Student: The target is a bacterial acetyltransferase (GNAT) family protein.

Target sequence: MHTSSQRGAYRISTDPQQLDLAAVHAYLAQSYWSPGVARERVERAAANSLCFGLFHGAQQVGFARVVTDKTTFAYLADVYILEAYRGQGLSKWLMQTILAHPDLQGLRRFMLATRDAHSLYAQFGFTALANPGRLMEMHRPAA

Starting minibinder sequence: REFVPEIIAPFLKDAKTEAELEVAIRDFYATDDPEGSSKKYPLTDAELKDIVRRLYENGYAKHLQ

All structures and binding outcomes here are computational estimates, and none has been measured.

What happens with Gly36 to Asn? This binder loop residue only grazes the target's Asp116 and Ala117.

Tutor: By the model, the mutant is far more likely to bind, and it becomes the parent. Asn36 rests against Asp116, while the binder's Ser37 gains hydrogen bonds to the backbone of Asp116 and Ala117. Replacing flexible glycine may settle the loop where its neighbor can make these bonds.

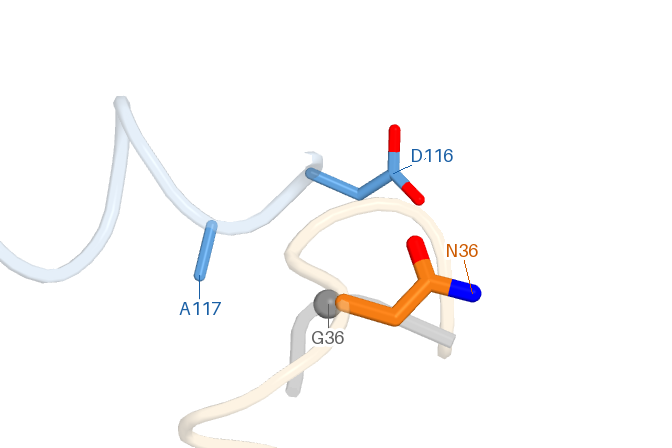
Gly36 to Asn beside Asp116 and Ala117, with the old side chain gray, the new one orange and target residues blue. These views use one predicted model apiece and draw its polar contacts as dashes; the text follows the consensus of the predictions, so the two can differ.

Student: And Glu35 to Ser, in the same loop? The glutamate hydrogen-bonds to the target's Tyr27, lies against Trp33 and forms a salt bridge with Arg86.

Tutor: The predicted chance of binding is about the same, so the parent stays. Ser35 keeps only the Trp33 contact, suggesting that the glutamate's polar bonds are dispensable.

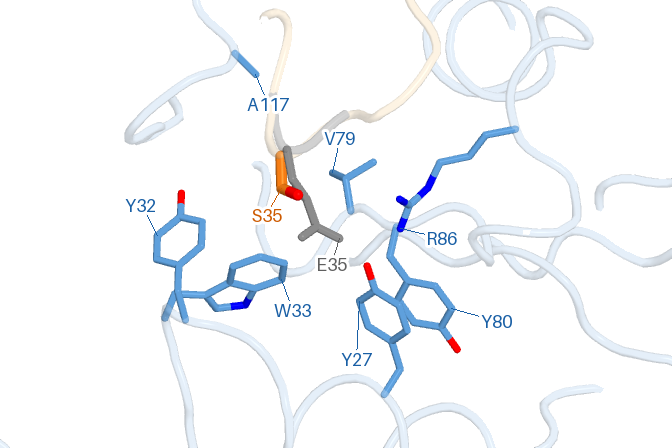
Glu35 to Ser, with the target's Tyr27, Trp33 and Arg86.

Student: What about Tyr41 to Gln? This loop tyrosine lies against the target's Arg86 and Gly87.

Tutor: That mutant is less likely to bind in the model and is dropped. Gln41 finds no lasting contact, probably because it lacks the ring's broad surface.

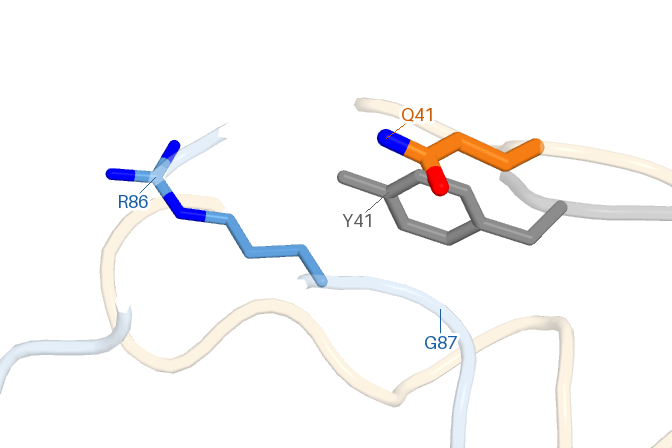
Tyr41 to Gln near the target's Arg86 and Gly87.

Student: Suppose we take Glu35 to Asp, shortening the acid that reaches the target's Tyr27, Trp33 and Arg86.

Tutor: The model finds it about as likely to bind as the parent, which we keep. Asp35 touches the target's Tyr32 and Trp33 but loses the hydrogen bond and salt bridge. As with serine, those seem to add little overall.

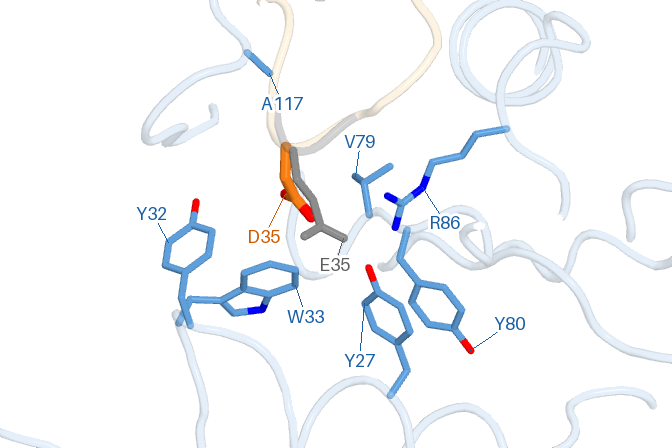
Glu35 to Asp, with the target's Tyr27, Tyr32, Trp33 and Arg86.

Student: How about Tyr41 to Arg, replacing the ring that covers the target's Arg86 and Gly87?

Tutor: Binding is predicted to be less likely, so Tyr41 stays. Arg41 has no stable partner. Repulsion from Arg86 is possible, but neutral glutamine also falls short, so the missing ring is the simpler explanation.

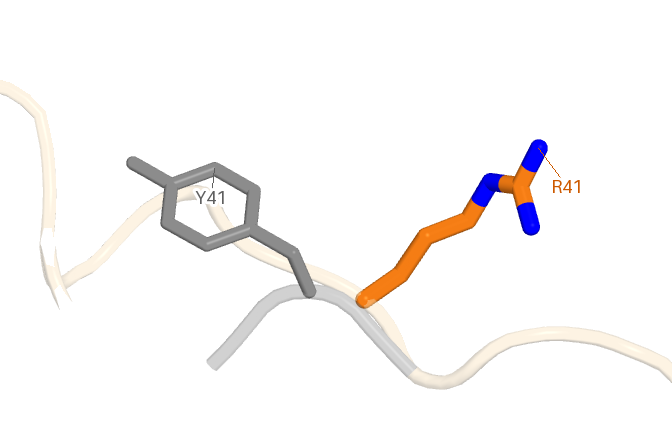
Tyr41 to Arg, with the old binder laid onto the new pose and no target residue close enough to draw.

Student: What if Glu35 to Tyr comes with Asn36 to Gly? The glutamate contacts the target's Tyr27, Trp33 and Arg86, and the asparagine touches Asp116.

Tutor: This pair is far less likely to bind, by the model, and is discarded. Tyr35 bonds to the backbone of the target's Val79 and Tyr80 but loses the Tyr27 bond and the salt bridge, while Gly36 only skims Asp116. Undoing the helpful asparagine plausibly hurts, though the tyrosine's share is unknown.

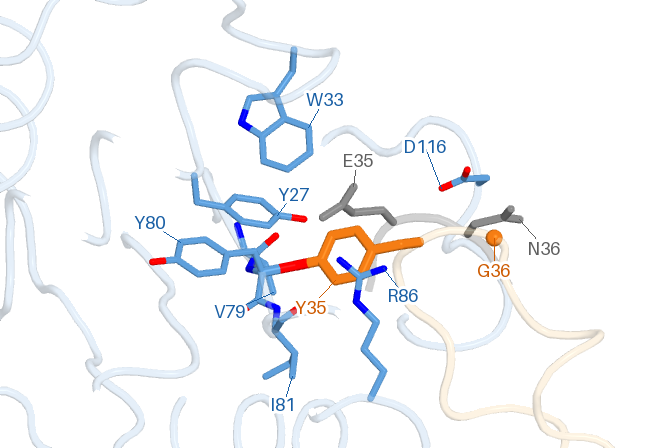
Glu35 to Tyr and Asn36 to Gly, with the target's Val79, Tyr80, Arg86 and Asp116.

Student: And Glu35 to Gln with Asn58 to Gly? Glu35 still meets the target's Tyr27, Trp33 and Arg86, while Asn58, in the binder's third helix, has no regular contact.

Tutor: The model makes this mutant more likely to bind, and both edits enter the parent. Gln35 keeps Trp33 and hydrogen-bonds to Tyr27, Arg86 and the Val79 backbone. Gly58 stays off the interface. An amide can donate as well as accept hydrogen bonds, which may suit this site, but neither edit can be credited alone.

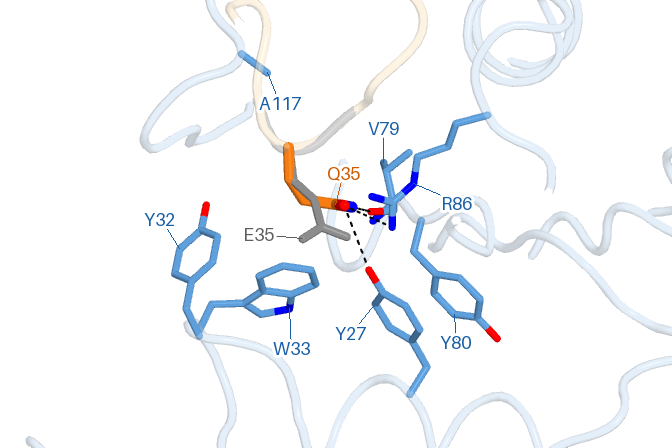
Glu35 to Gln, with the target's Tyr27, Trp33, Val79 and Arg86.

Student: What does Asp32 to Ser do? This loop aspartate hydrogen-bonds to the target's backbone from Gly87 through Ser91, and to the Ser91 side chain.

Tutor: It leaves the binder less likely to bind, according to the model, so we keep Asp32. Ser32 makes only a backbone hydrogen bond with Ser91. A target helix begins here, and its exposed backbone NH groups probably favor a negative carboxylate over a small hydroxyl.

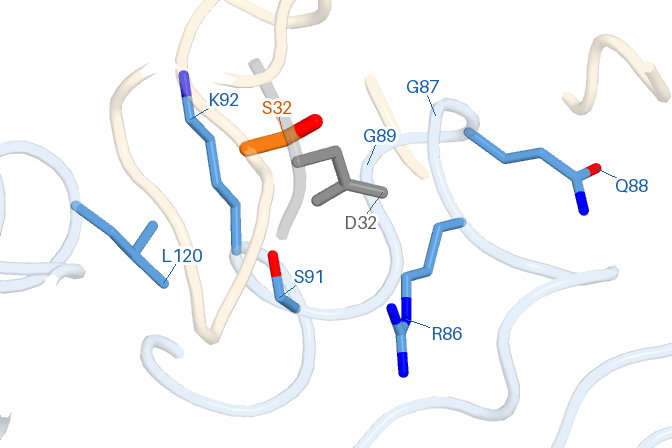
Asp32 to Ser, with the target's Gly87, Gln88, Gly89 and Ser91.

Student: And Ala15 to Val, at a binder loop position with no consistent target contact?

Tutor: Binding becomes more likely in the model, and this is the new parent. Val15 also stays off the target. Elsewhere, the binder's Asp32 gains bonds to the backbone of Gly87 and Lys92, while some other contacts fade. The effect may be indirect; the contacts do not clearly explain it.

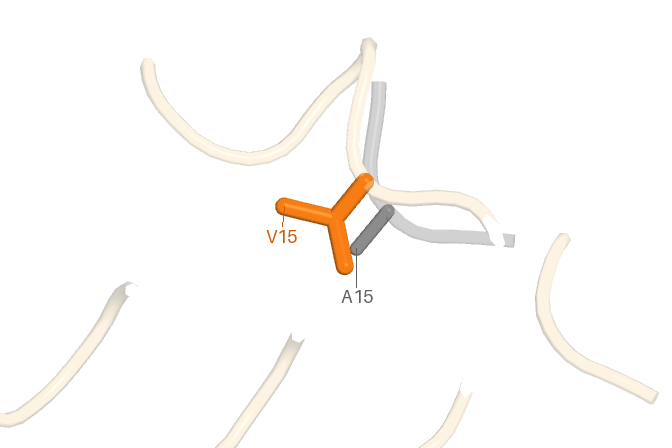
Ala15 to Val, with no target residue close enough to draw.

Student: How do Glu2 to Lys and Thr31 to Ser fare together? Both sit in loops. Glu2 hydrogen-bonds to the target's Tyr10, His56 and Gln88, and Thr31 to Lys92.

Tutor: The mutant is predicted to be much less likely to bind and is set aside. Lys2 merely brushes Gln88, and Ser31 hardly reaches Lys92. Lysine cannot accept hydrogen bonds as glutamate does, and serine may be less well oriented than threonine. Either could contribute.

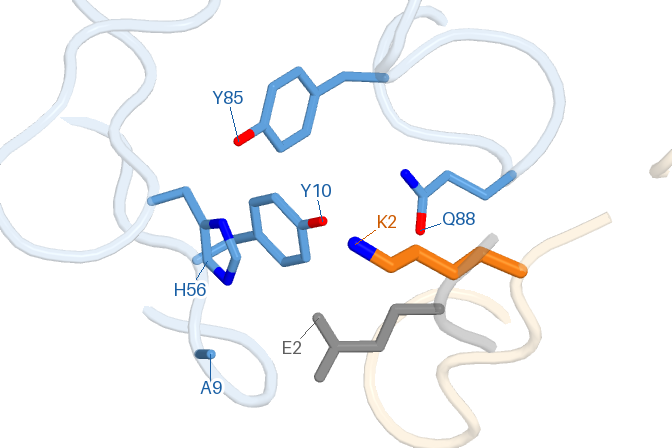
Glu2 to Lys, with the target's Tyr10, His56 and Gln88.

Student: What about Gln35 to Arg? The glutamine touches the target's Trp33 and bonds to Tyr27 and the Val79 backbone.

Tutor: By the model, it is far less likely to bind, so Gln35 remains. The mutant has no reliable predicted placement, so its contacts are unknown. A long, positive side chain might be crowded here or repelled by the target's Arg86.

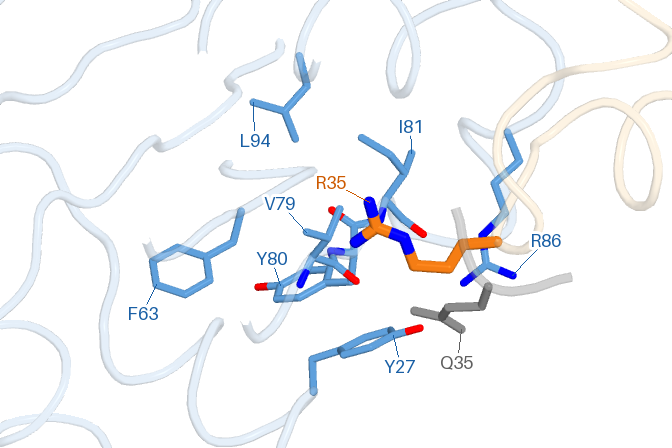
Gln35 to Arg, laid onto the earlier design's pose, with the target's Tyr27, Val79 and Arg86.

Student: And Phe11 to Asn, in the binder's first helix? The ring nestles against the target's Lys92, Gln96 and Phe124.

Tutor: The modelled likelihood of binding falls sharply, and the parent stands. Asn11 makes only glancing contact with Gln96. A small polar group probably cannot replace the hydrophobic packing against Phe124 and the lysine's carbon chain.

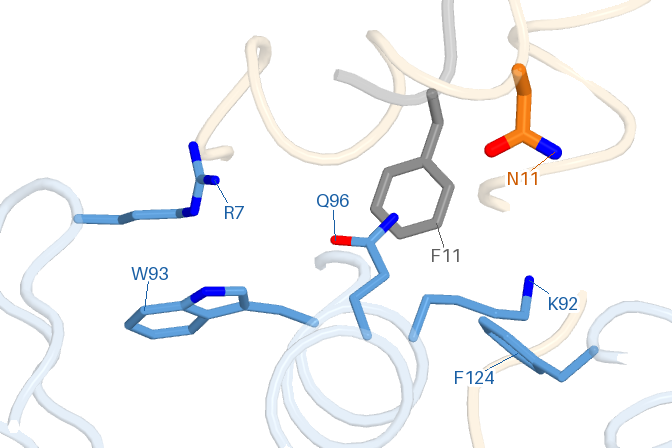
Phe11 to Asn, with the target's Lys92, Gln96 and Phe124.

Student: Consider Pro34 to Val with Asn36 to His. This loop proline fits against the target's Tyr80, Ile81, Arg86 and Ser91, and its backbone bonds to Tyr121. Asn36 now only skims Asp116 and Ala117.

Tutor: Together they are much less likely to bind in the model, and neither is kept. His36 hydrogen-bonds to Arg86, but Val34 sits loosely, without the Tyr121 bond. The loop may need proline's rigidity, although the histidine could also disturb it.

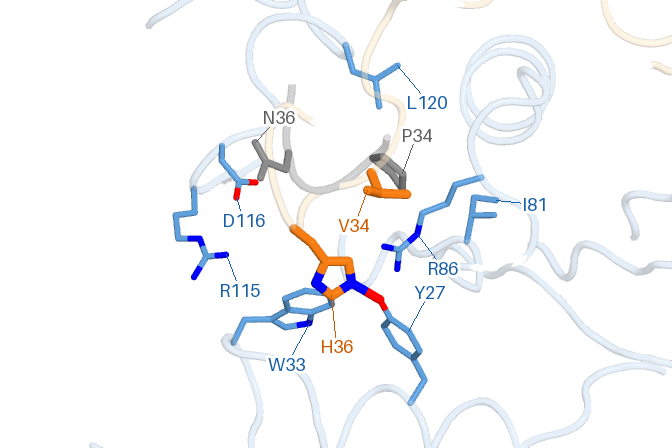
Pro34 to Val and Asn36 to His, with the target's Ile81, Arg86 and Asp116.

Student: What of Asp32 to Met? The aspartate now bonds along the target's backbone from Gly87 through Lys92.

Tutor: The model judges binding far less likely, so the edit is dropped. It cannot place this mutant with confidence. Methionine is longer and nonpolar, and presumably cannot satisfy those backbone NH groups. As with serine, the carboxylate seems to be what is missing.

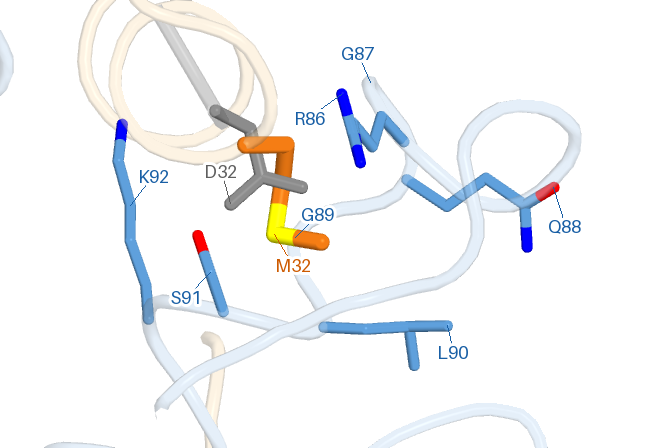
Asp32 to Met, laid onto the earlier design's pose, with the target's Gly87 through Lys92.

Student: And Pro34 to Asp with Gln35 to Asp? The proline sits by the target's Tyr80, Ile81, Arg86 and Ser91, and the glutamine by Tyr27, Trp33 and Val79.

Tutor: Predicted binding is much less likely, and the parent is unchanged. Asp34 forms a salt bridge with Arg86 and bonds to the Ile81 backbone, while Asp35 bonds to the target's Thr114. These new partners suggest a shifted loop. Asp35 is tolerated in an earlier parent, which points toward the lost proline without isolating it.

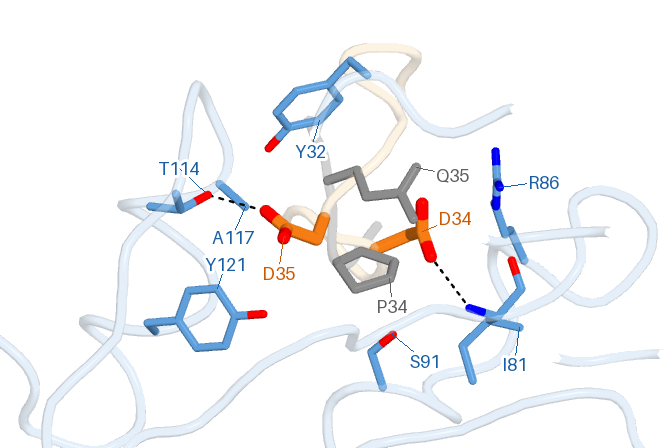
Pro34 to Asp and Gln35 to Asp, with the target's Ile81, Arg86 and Thr114.

Student: What happens with Glu2 to Val and Pro34 to Gln? Glu2 bonds to the target's Tyr10, His56 and Gln88, and Pro34 occupies the site by Tyr80, Ile81 and Ser91.

Tutor: This mutant is far less likely to bind, the model says, and is not carried forward. Val2 only grazes Gln88, and Gln34 loosely touches the target's Asp116, Ala117 and Leu120. The binder's Asp32 also loses bonds, so the disruption may spread along the loop. The two edits cannot be separated.

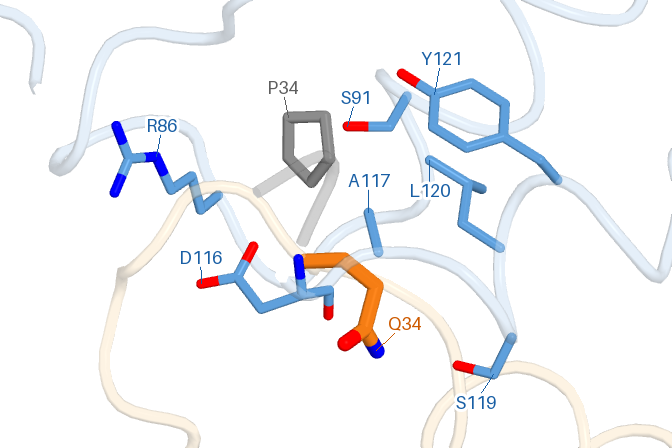
Pro34 to Gln, with the target's Asp116, Ala117 and Leu120.

Student: And Val4 to Gln with Ser37 to Gln, both in loops? Val4 leans on the target's Tyr10. Ser37 touches Ala117 and hydrogen-bonds to Asp116, Ser119 and Leu120.

Tutor: The predicted likelihood of binding is essentially unchanged, so the parent stays. Gln4 keeps Tyr10 and adds a bond to the target's Ala9 backbone. Gln37 retains the backbone bond with Asp116 and lies against Ala117 and Leu120, but loses serine's other bonds. Gains and losses may cancel.

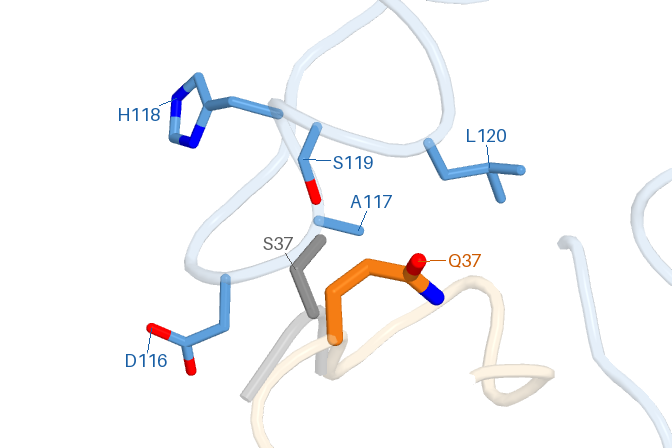
Ser37 to Gln, with the target's Asp116, Ala117, Ser119 and Leu120.

Student: Which design is best overall?

Tutor: The one carrying Ala15 to Val, Glu35 to Gln, Gly36 to Asn and Asn58 to Gly. By the model, it is far more likely to bind than the start, with a confidently predicted interface.

Final sequence: REFVPEIIAPFLKDVKTEAELEVAIRDFYATDDPQNSSKKYPLTDAELKDIVRRLYEGGYAKHLQ

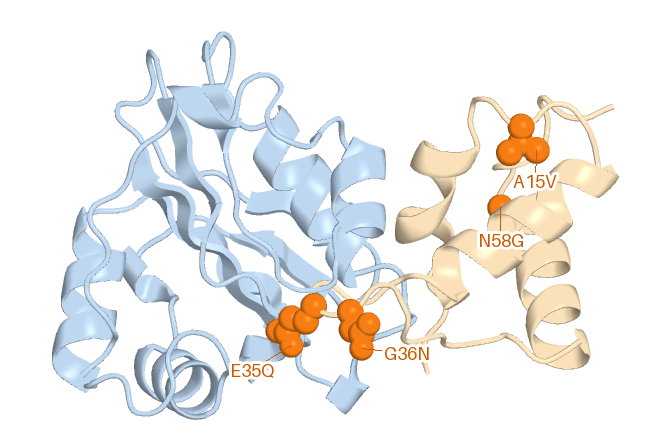
The final complex, with the target pale blue, the binder pale orange and side chains that differ from the start as orange spheres.

Student: So what does this target want from a binder?

Tutor: The predictions favor an aspartate at binder position 32, facing the target's backbone from Gly87 through Lys92. They favor aromatic rings at 11, against the target's Lys92 and Phe124, and at 41, against Arg86 and Gly87. Asparagine is preferred to glycine at 36, apparently helping the backbone at 37 meet the target's Asp116.

Proline at 34 and glutamate at 2 look worth keeping, though both are only changed alongside other edits. Position 35 accepts several polar side chains, with glutamine in the best design. Valine at 15 helps without touching the target.

The predictions argue against arginine at 35, giving up either ring or the Asp32 carboxylate, and trading the central loop's fit for new polar contacts.